Student: The binder covers a patch of helices, loops and a short strand on a Brevundimonas protein containing an HNH endonuclease signature motif.

The target is: MKRLSSRAERIRIFHERLRSLGFASYREYLSSPHWQDVRRRFWASKLANNKCCAGCGAGDALSLHHRTYKRIGQERLMDLILVCRSCHSDIHDFEDRVGAHPWRATNKTLRTKRKSLGLSGRDVI

The starting nanobody is: QVKLQESGGGLVQPGGSLRLSCASSVPVRSINDIGWYRQAPGKQRELVAGIFSNGGTDYADSVKGRFTISRDDAKNTVFLQMNSLTTEDTAVYYCNALVDTRTPSIDYWGQGTQVTVSS

Modelled complex:
């Protein structure tokens, strides 16, 4: 019996969780009233005070990125982090290349970006 | 990318009215969620009103019955009509748009417009 890779297994579980919540896709989930409520609460929280990308500090065109899907449908705000399009792509490139869990891929990519730019966590997180 | 331009802020007396506009560089019907947030000095940013692509609206309790969000798809503009203003409404008002791109969805912000309610 051929075992699925760790990444392939996480993707399968992610889609099963979405289906159990009544969504056919992640895009459908992101259009739901629940996600809009989560997003609006994040933007009104202290986690969004700096309103900037946690990697490079960009102040606009920000994505609210899941660092884990463990609590999808009941997210803690700390499961989420703001990233610009470029840093979002860098995280997924790392995740795809390494097969890493989203949490590790996110934290590693963003820490590397901050170091390369001479930024502290206080400047962007 | 998406540009949002707020206008309509200014100085008004208590009990007065203002209408804020948020002009979008892309069709507003293609935007998943458009909202107004406000932030007074030393306060947390708070949601004021939002309008979904399907026309559904939501309001903060503090503004219900006084503020109305609306959308004009032909003008690519979202409006916030603010009536019965009080000094508690003094803040910078920001337009925010969640644009459904591929993955991920992207939030865009306007530069903000100052509303000052003062006698």
């Amino acid at each position: 019996m051929k075992r699925l890779s760790s990444r392939a297994e996480r993707i399968r579980i992610f889609h099963e969780r979405l289906r159990s919540l009544g969504f056919a896709s992640y895009r459908e989930y992101l259009s739901s009233p629940h996600w809009q409520d989560v997003r609006r609460r994040f933007w009104a929280s202290k986690l969004a005070n700096n309103k900037c990308c946690a990697g490079c500090g960009a102040g606009d065109a920000l994505s609210l990125h899941h660092r884990t899907y463990k609590r999808i449908g009941q997210e803690r705000l700390m499961d989420l982090i703001l990233v610009c399009r470029s840093c979002h792509s860098d995280i997924h490139d790392f995740e795809d290349r390494v097969g890493a869990h989203p949490w590790r891929a996110t934290n590693k990519t963003l820490r590397t970006k901050r170091k390369s730019l001479g930024l502290s966590g206080r400047d962007v997180i | 990318q998406v540009k949002l331009q707020e206008s309509g802020g200014g100085l008004v007396q208590p009990g007065g009215s203002l209408r804020l506009s948020c002009a979008s560089s892309v069709p507003v019907r293609s935007i998943n969620d458009i909202g107004w947030y406000r932030q007074a000095p030393g306060k947390q940013r708070e949601l004021v009103a939002g309008i979904f692509s399907n026309g559904g609206t939501d309001y903060a309790d503090s503004v219900k019955g006084r503020f109305t969000i609306s959308r004009d798809d032909a003008k690519n503009t979202v409006f916030l009509q603010m009536n019965s203003l009080t000094t508690e409404d003094t803040a910078v008002y920001y337009c925010n748009a969640l644009v459904d791109t591929r993955t991920p969805s992207i939030d865009y912000w306007g530069q903000g417009t100052q509303v000052t309610v003062s006698s």

How should I read the variants?

Tutor: Structures and outcomes all come from computation, with nothing measured at the bench. Each variant is compared with its parent, the best design so far. Substituted residues are the binder's, and the partners they touch are the target's. Numbering is sequential along each chain, not an antibody scheme.

Student: F52 in CDR2 rests against Q36 and R40, and P104 in CDR3 against S63 and H88. What does F52L+P104F do?

Tutor: Predicted affinity rises sharply, making this the parent. L52 keeps Q36, while F104 lies against R85, H88 and H92. An aromatic ring plausibly suits those flat side chains, though the substitutions are not separated here.

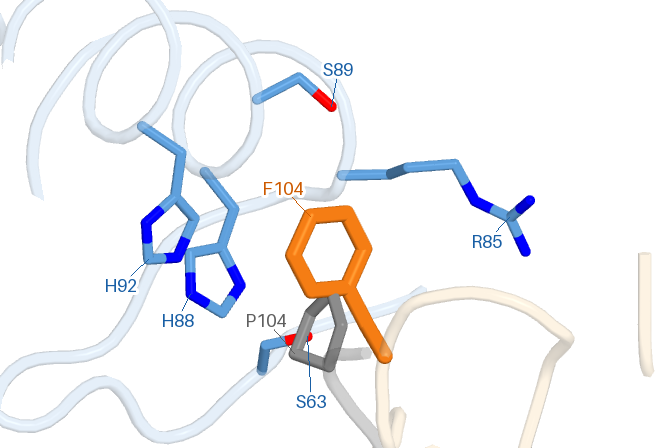
P104F, old side chain gray and new orange, with target R85, H88 and H92 in blue. Each close-up shows one of several predicted models, with close polar atoms joined by dashes; a bond that most other predictions lack is treated as absent in the text.

Student: N32 in CDR1 grazes L30, S31 and Q36, and I51 grazes R40. What about N32D+I51T?

Tutor: It is predicted to bind far worse. No reliable binding arrangement emerges, which such light contacts do not explain.

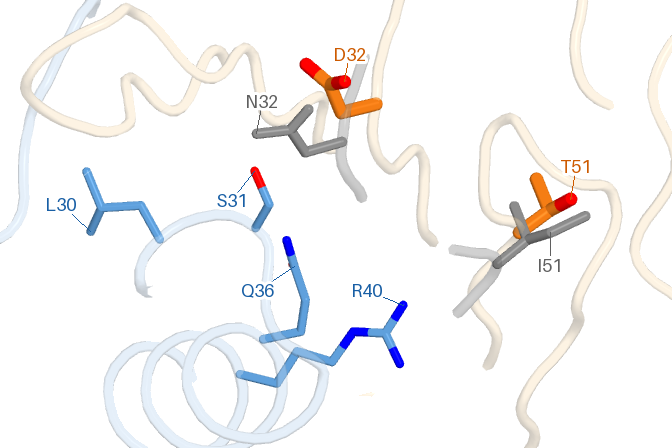
N32D+I51T with target L30, S31, Q36 and R40.

Student: D58 forms a salt bridge with R40, and F104 covers R85, H88 and H92. And D58E+F104P?

Tutor: Predicted affinity falls. E58 keeps the bridge but approaches the negative D37, and P104 retains only H88. Repulsion and the missing ring may both matter.

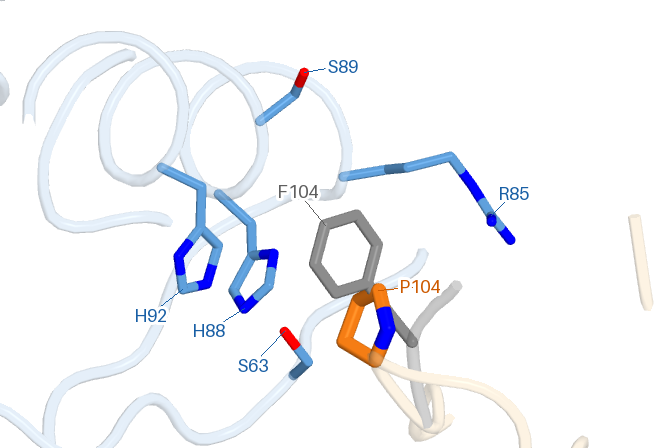
F104P with target R85, H88 and H92.

Student: G50 brushes R40, L52 meets Q36, and I106 sits on A61. How does G50Y+L52F+I106F fare?

Tutor: It is computed to be strongly unfavorable. Y50 meets R40 and F106 spreads over A61, L62, S63 and R85, but F52 has no stable partner and binder Q44 loses hydrogen bonds. Added bulk may shift the fit.

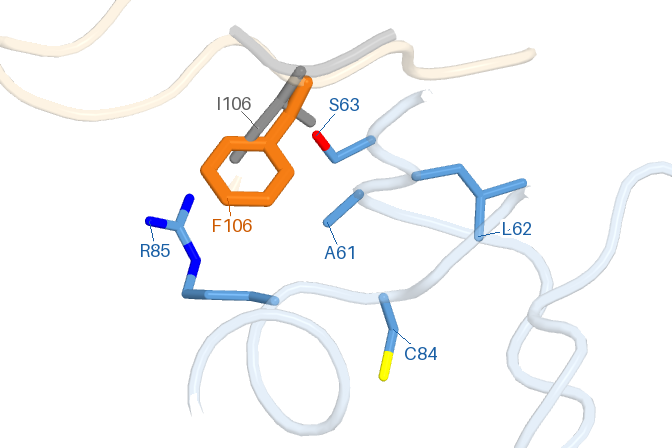
I106F with target A61, L62, S63 and R85.

Student: D58 pairs with R40, S105's backbone bonds to S63, and D107 engages R39, W43 and the L62 backbone. What follows from D58E+S105W+D107T?

Tutor: Predicted affinity falls steeply, and the binder cannot be placed with confidence. Removing the well-connected D107 is a plausible cause, as is the bulky tryptophan.

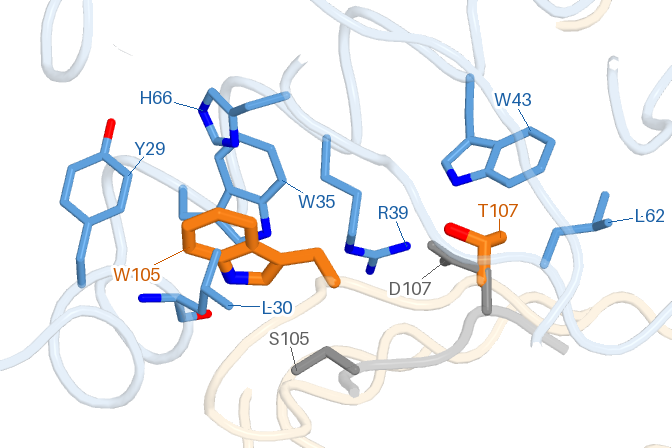
S105W+D107T laid onto the parent's pose, with target W35, R39, W43 and L62.

Student: L52 touches Q36, D58 pairs with R40, and T101's backbone bonds to R27. What of L52Y+D58S+T101A?

Tutor: This variant is predicted to bind worse. Y52 and S58 hydrogen-bond to R40, while A101 hardly reaches R27. Neutral partners may not replace the lost charge pairing.

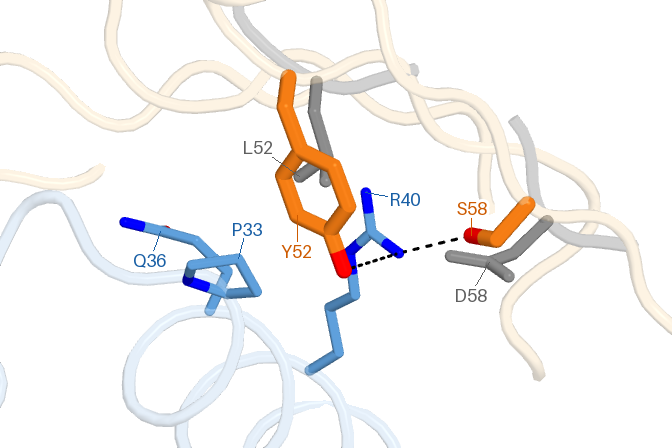
L52Y+D58S with target P33, Q36 and R40.

Student: G50 skims R40, N96 hydrogen-bonds to R39, and S105 bonds to S63. And G50E+N96Q+S105Q?

Tutor: There is a large fall in predicted affinity. E50 pairs with R40 and Q105 adds bonds to L30 and W35, but Q96 scarcely meets R39 and binder D33 loses its salt bridges. Longer side chains may disturb the fit around these arginines.

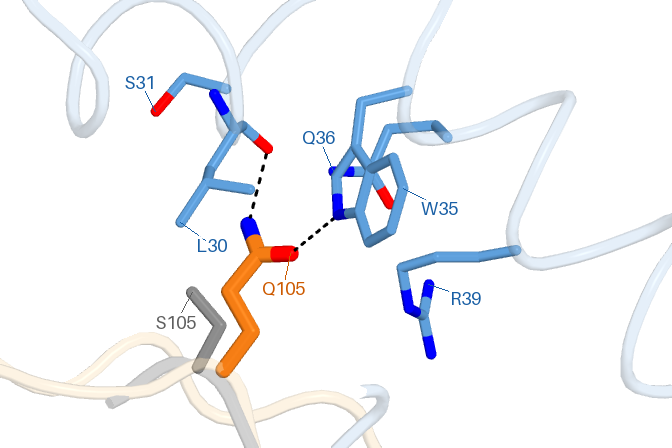
S105Q with target L30 and W35.

Student: L98 leans on R39, D100 grazes R27 and S31, and F104 covers R85, H88 and H92. What does L98I+D100N+F104S give?

Tutor: It is computed to be unfavorable. I98 keeps R39 and N100 bonds to the L30 backbone, but S104 makes only glancing contact. Serine is probably too small to replace the ring.

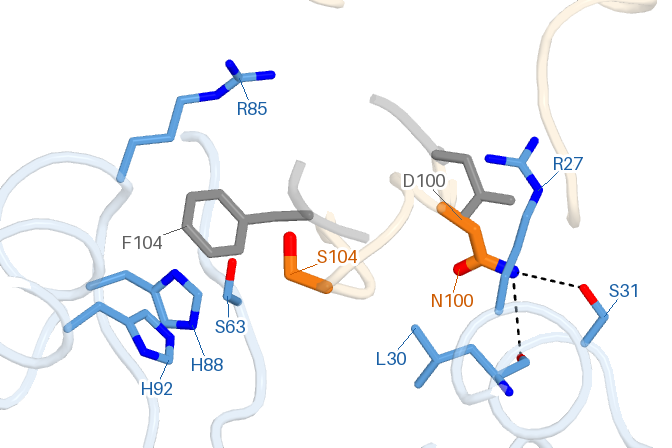
D100N+F104S with target R27, L30, R85 and H88.

Student: What about L98Q alone, where leucine leans on R39?

Tutor: Predicted affinity rises, and this becomes the parent. Q98 still lies along R39 and adds a hydrogen bond to Q36, while binder N32 settles against S31. Glutamine seems to preserve packing while offering a useful polar tip.

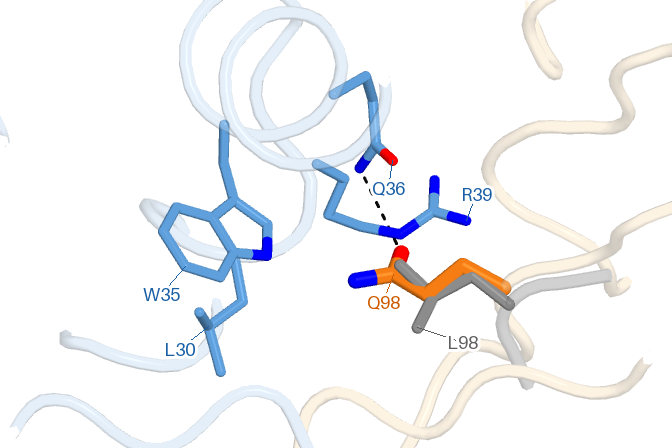
L98Q with target Q36 and R39.

Student: With G50 just reaching R40 and N96 bonded to R39, how does G50D+N96L do?

Tutor: It is predicted to bind much worse. D50 pairs with R40 as binder D33 loses that bridge, and L96 trades the R39 bond for packing on W43. Position 50 may lack room, or N96's bond may be important.

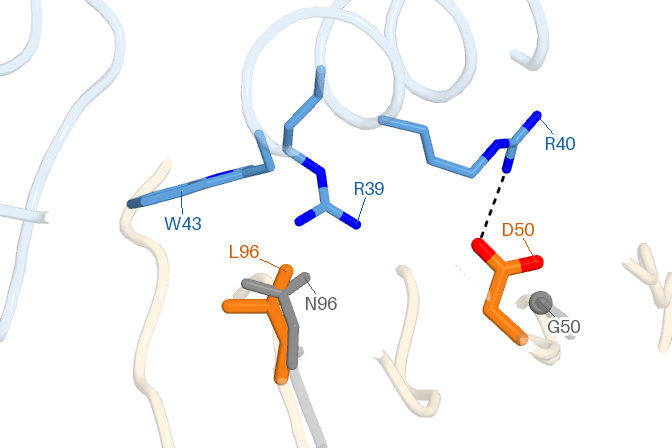
G50D+N96L with target R39, R40 and W43.

Student: A97 brushes R39, and Q98 engages Q36 and R39. What happens with A97W+Q98D?

Tutor: Predicted affinity falls greatly. The binder sits differently, with D98 bridging to K108 and R111 and W97 lacking a consistent partner. The altered CDR3 may no longer fit its original site.

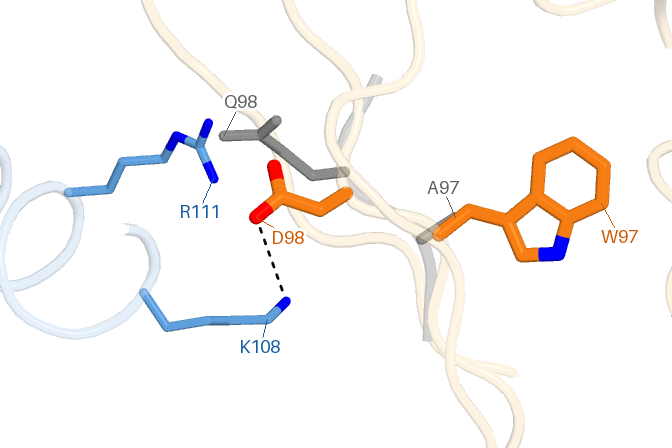
A97W+Q98D with target K108 and R111, the parent laid onto the variant's pose.

Student: N32 rests on S31. What does N32G change?

Tutor: It is computed to be unfavorable. G32 makes no lasting contact, and binder D100 loses a salt bridge to R27. Glycine may loosen CDR1 and its neighbors.

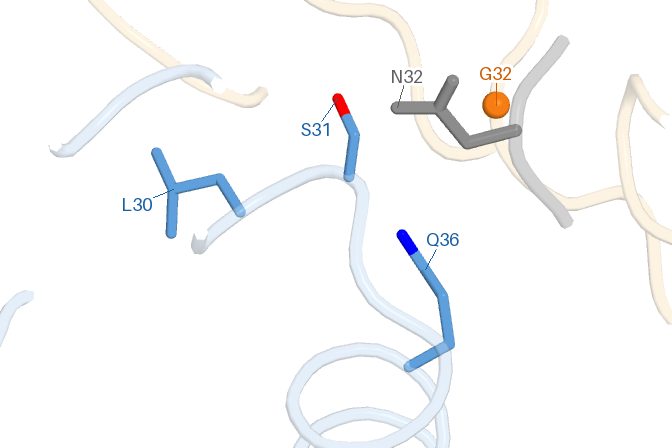
N32G with target L30, S31 and Q36.

Student: N32 touches S31, D33 meets Q36 and bridges to R39 and R40, and D58 pairs with R40. And N32I+D33N+D58E?

Tutor: Predicted affinity is about unchanged, so the parent stays. I32 keeps S31, E58 keeps R40, and N33 hydrogen-bonds to Q36. D33's charge appears replaceable, at least in this combination.

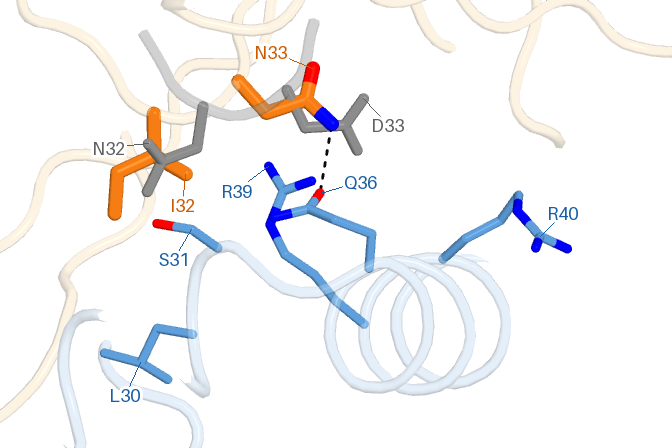
N32I+D33N with target S31, Q36, R39 and R40.

Student: L52 lies against P33 and Q36, T101 bonds to R27, and S105 skims L30, W35 and nearby residues. What about L52P+T101S+S105L?

Tutor: It is predicted to bind better and becomes the parent. P52 only brushes R40, S101 hydrogen-bonds to R85, L105 nestles against L30, and binder F104 adds S89. Hydrophobic packing and the new bond may outweigh the lost CDR2 contacts.

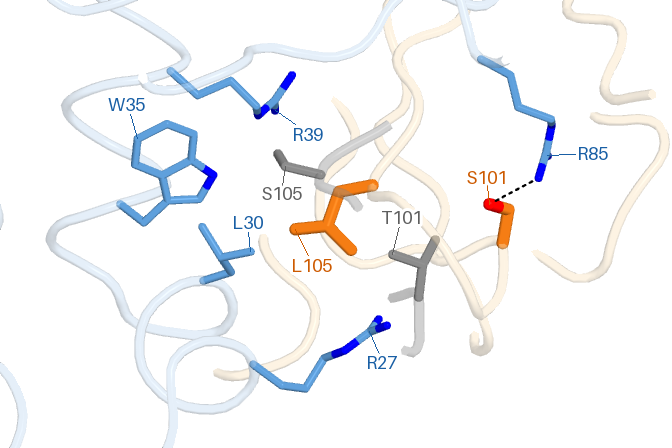
T101S+S105L with target R27, L30 and R85.

Student: N54 grazes S31 and P33, D100 bridges to R27, and L105 sits on L30. How does N54F+D100Q+L105W fare?

Tutor: Predicted affinity falls. F54 meets P33 and Q36, and W105 keeps L30, but Q100 merely rests against R27. The rings apparently do not repay the lost salt bridge.

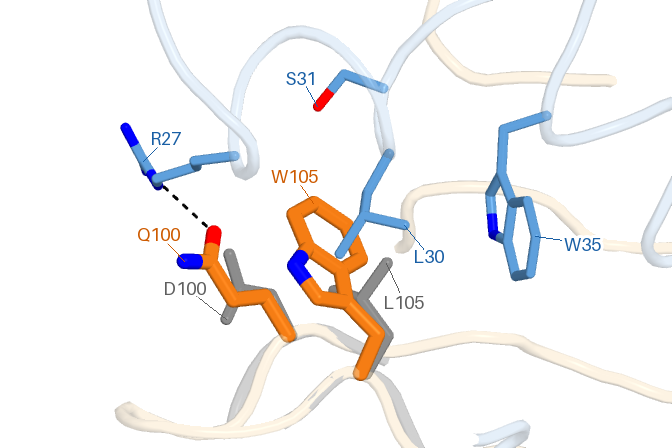
D100Q+L105W with target R27 and L30.

Student: And N54D alone, at that light contact with S31 and P33?

Tutor: It is computed to be roughly neutral and is not kept. D54 finds no steady partner, so probably little is gained or lost.

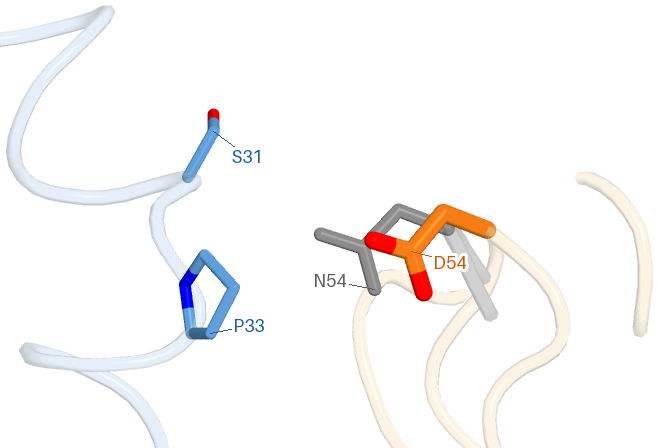
N54D with target S31 and P33.

Student: Q98 engages Q36 and R39, T103 skims R27 and R85, and F104 covers R85, H88, S89 and H92. What of Q98I+T103N+F104L?

Tutor: This one is predicted to bind far worse. I98 keeps R39 without the Q36 bond, N103 grazes R27, and L104 gains S63 but gives up S89 and H92. Losing the amide and the ring likely both contribute.

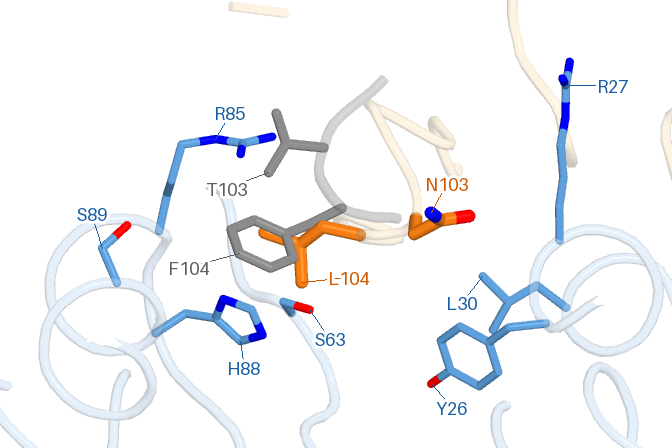
T103N+F104L with target R27, S63, R85 and H88.

Student: D33 touches Q36 and bridges to R39 and R40. What does D33E do?

Tutor: Predicted affinity holds about level, and the parent stays. E33 keeps those bridges, suggesting the flexible arginines accommodate a longer acid.

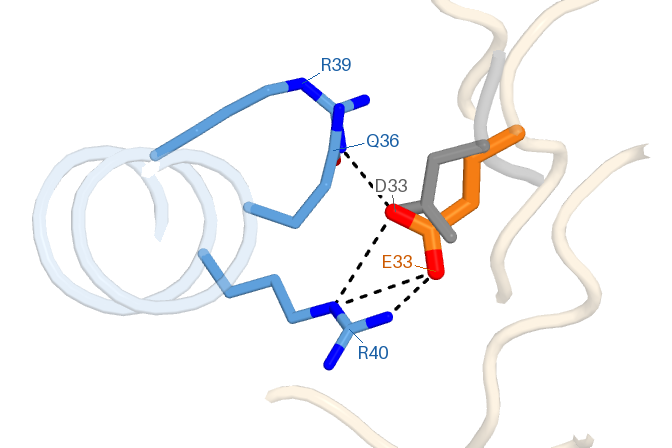
D33E with target Q36, R39 and R40.

Student: Which design is best overall?

Tutor: It carries F52P+L98Q+T101S+P104F+S105L and is predicted to bind far better than the start, with a confidently modelled interface.

Its sequence is: QVKLQESGGGLVQPGGSLRLSCASSVPVRSINDIGWYRQAPGKQRELVAGIPSNGGTDYADSVKGRFTISRDDAKNTVFLQMNSLTTEDTAVYYCNAQVDSRTFLIDYWGQGTQVTVSS

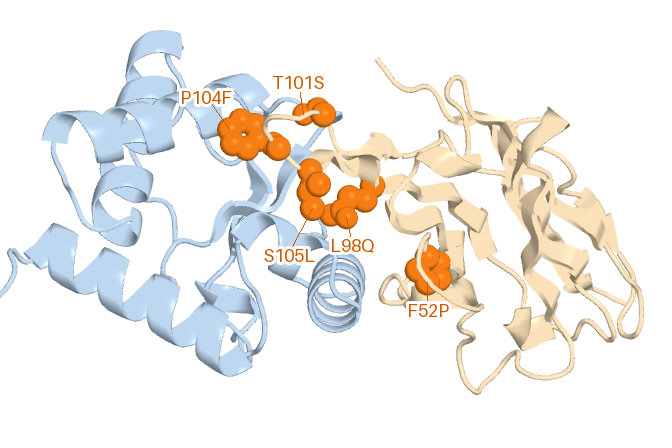
The final complex, target pale blue and binder pale orange, with substituted side chains as orange spheres.

Student: What does this target want from a binder?

Tutor: The predictions favor an interface led by CDR3: an aromatic ring at 104 against target R85, H88 and H92, and glutamine at 98 between Q36 and R39. Leucine at 105 on target L30 and serine at 101 near R85 are supported only jointly with proline at 52.

The target's arginines are met by polar binder residues: D107 and N96 at R39, D58 at R40, D33 at both, and D100 at R27. Binder position 33 also tolerates glutamate and, in one combination, asparagine. The binder's framework Y37 and W109 cover target W43, though neither is varied.

The predictions discourage glycine at binder position 32 and, from combined substitutions only, enlarging G50 or A97, replacing N96, D100 or D107, and shrinking F104. A new contact appears worthwhile only when the surrounding fit survives.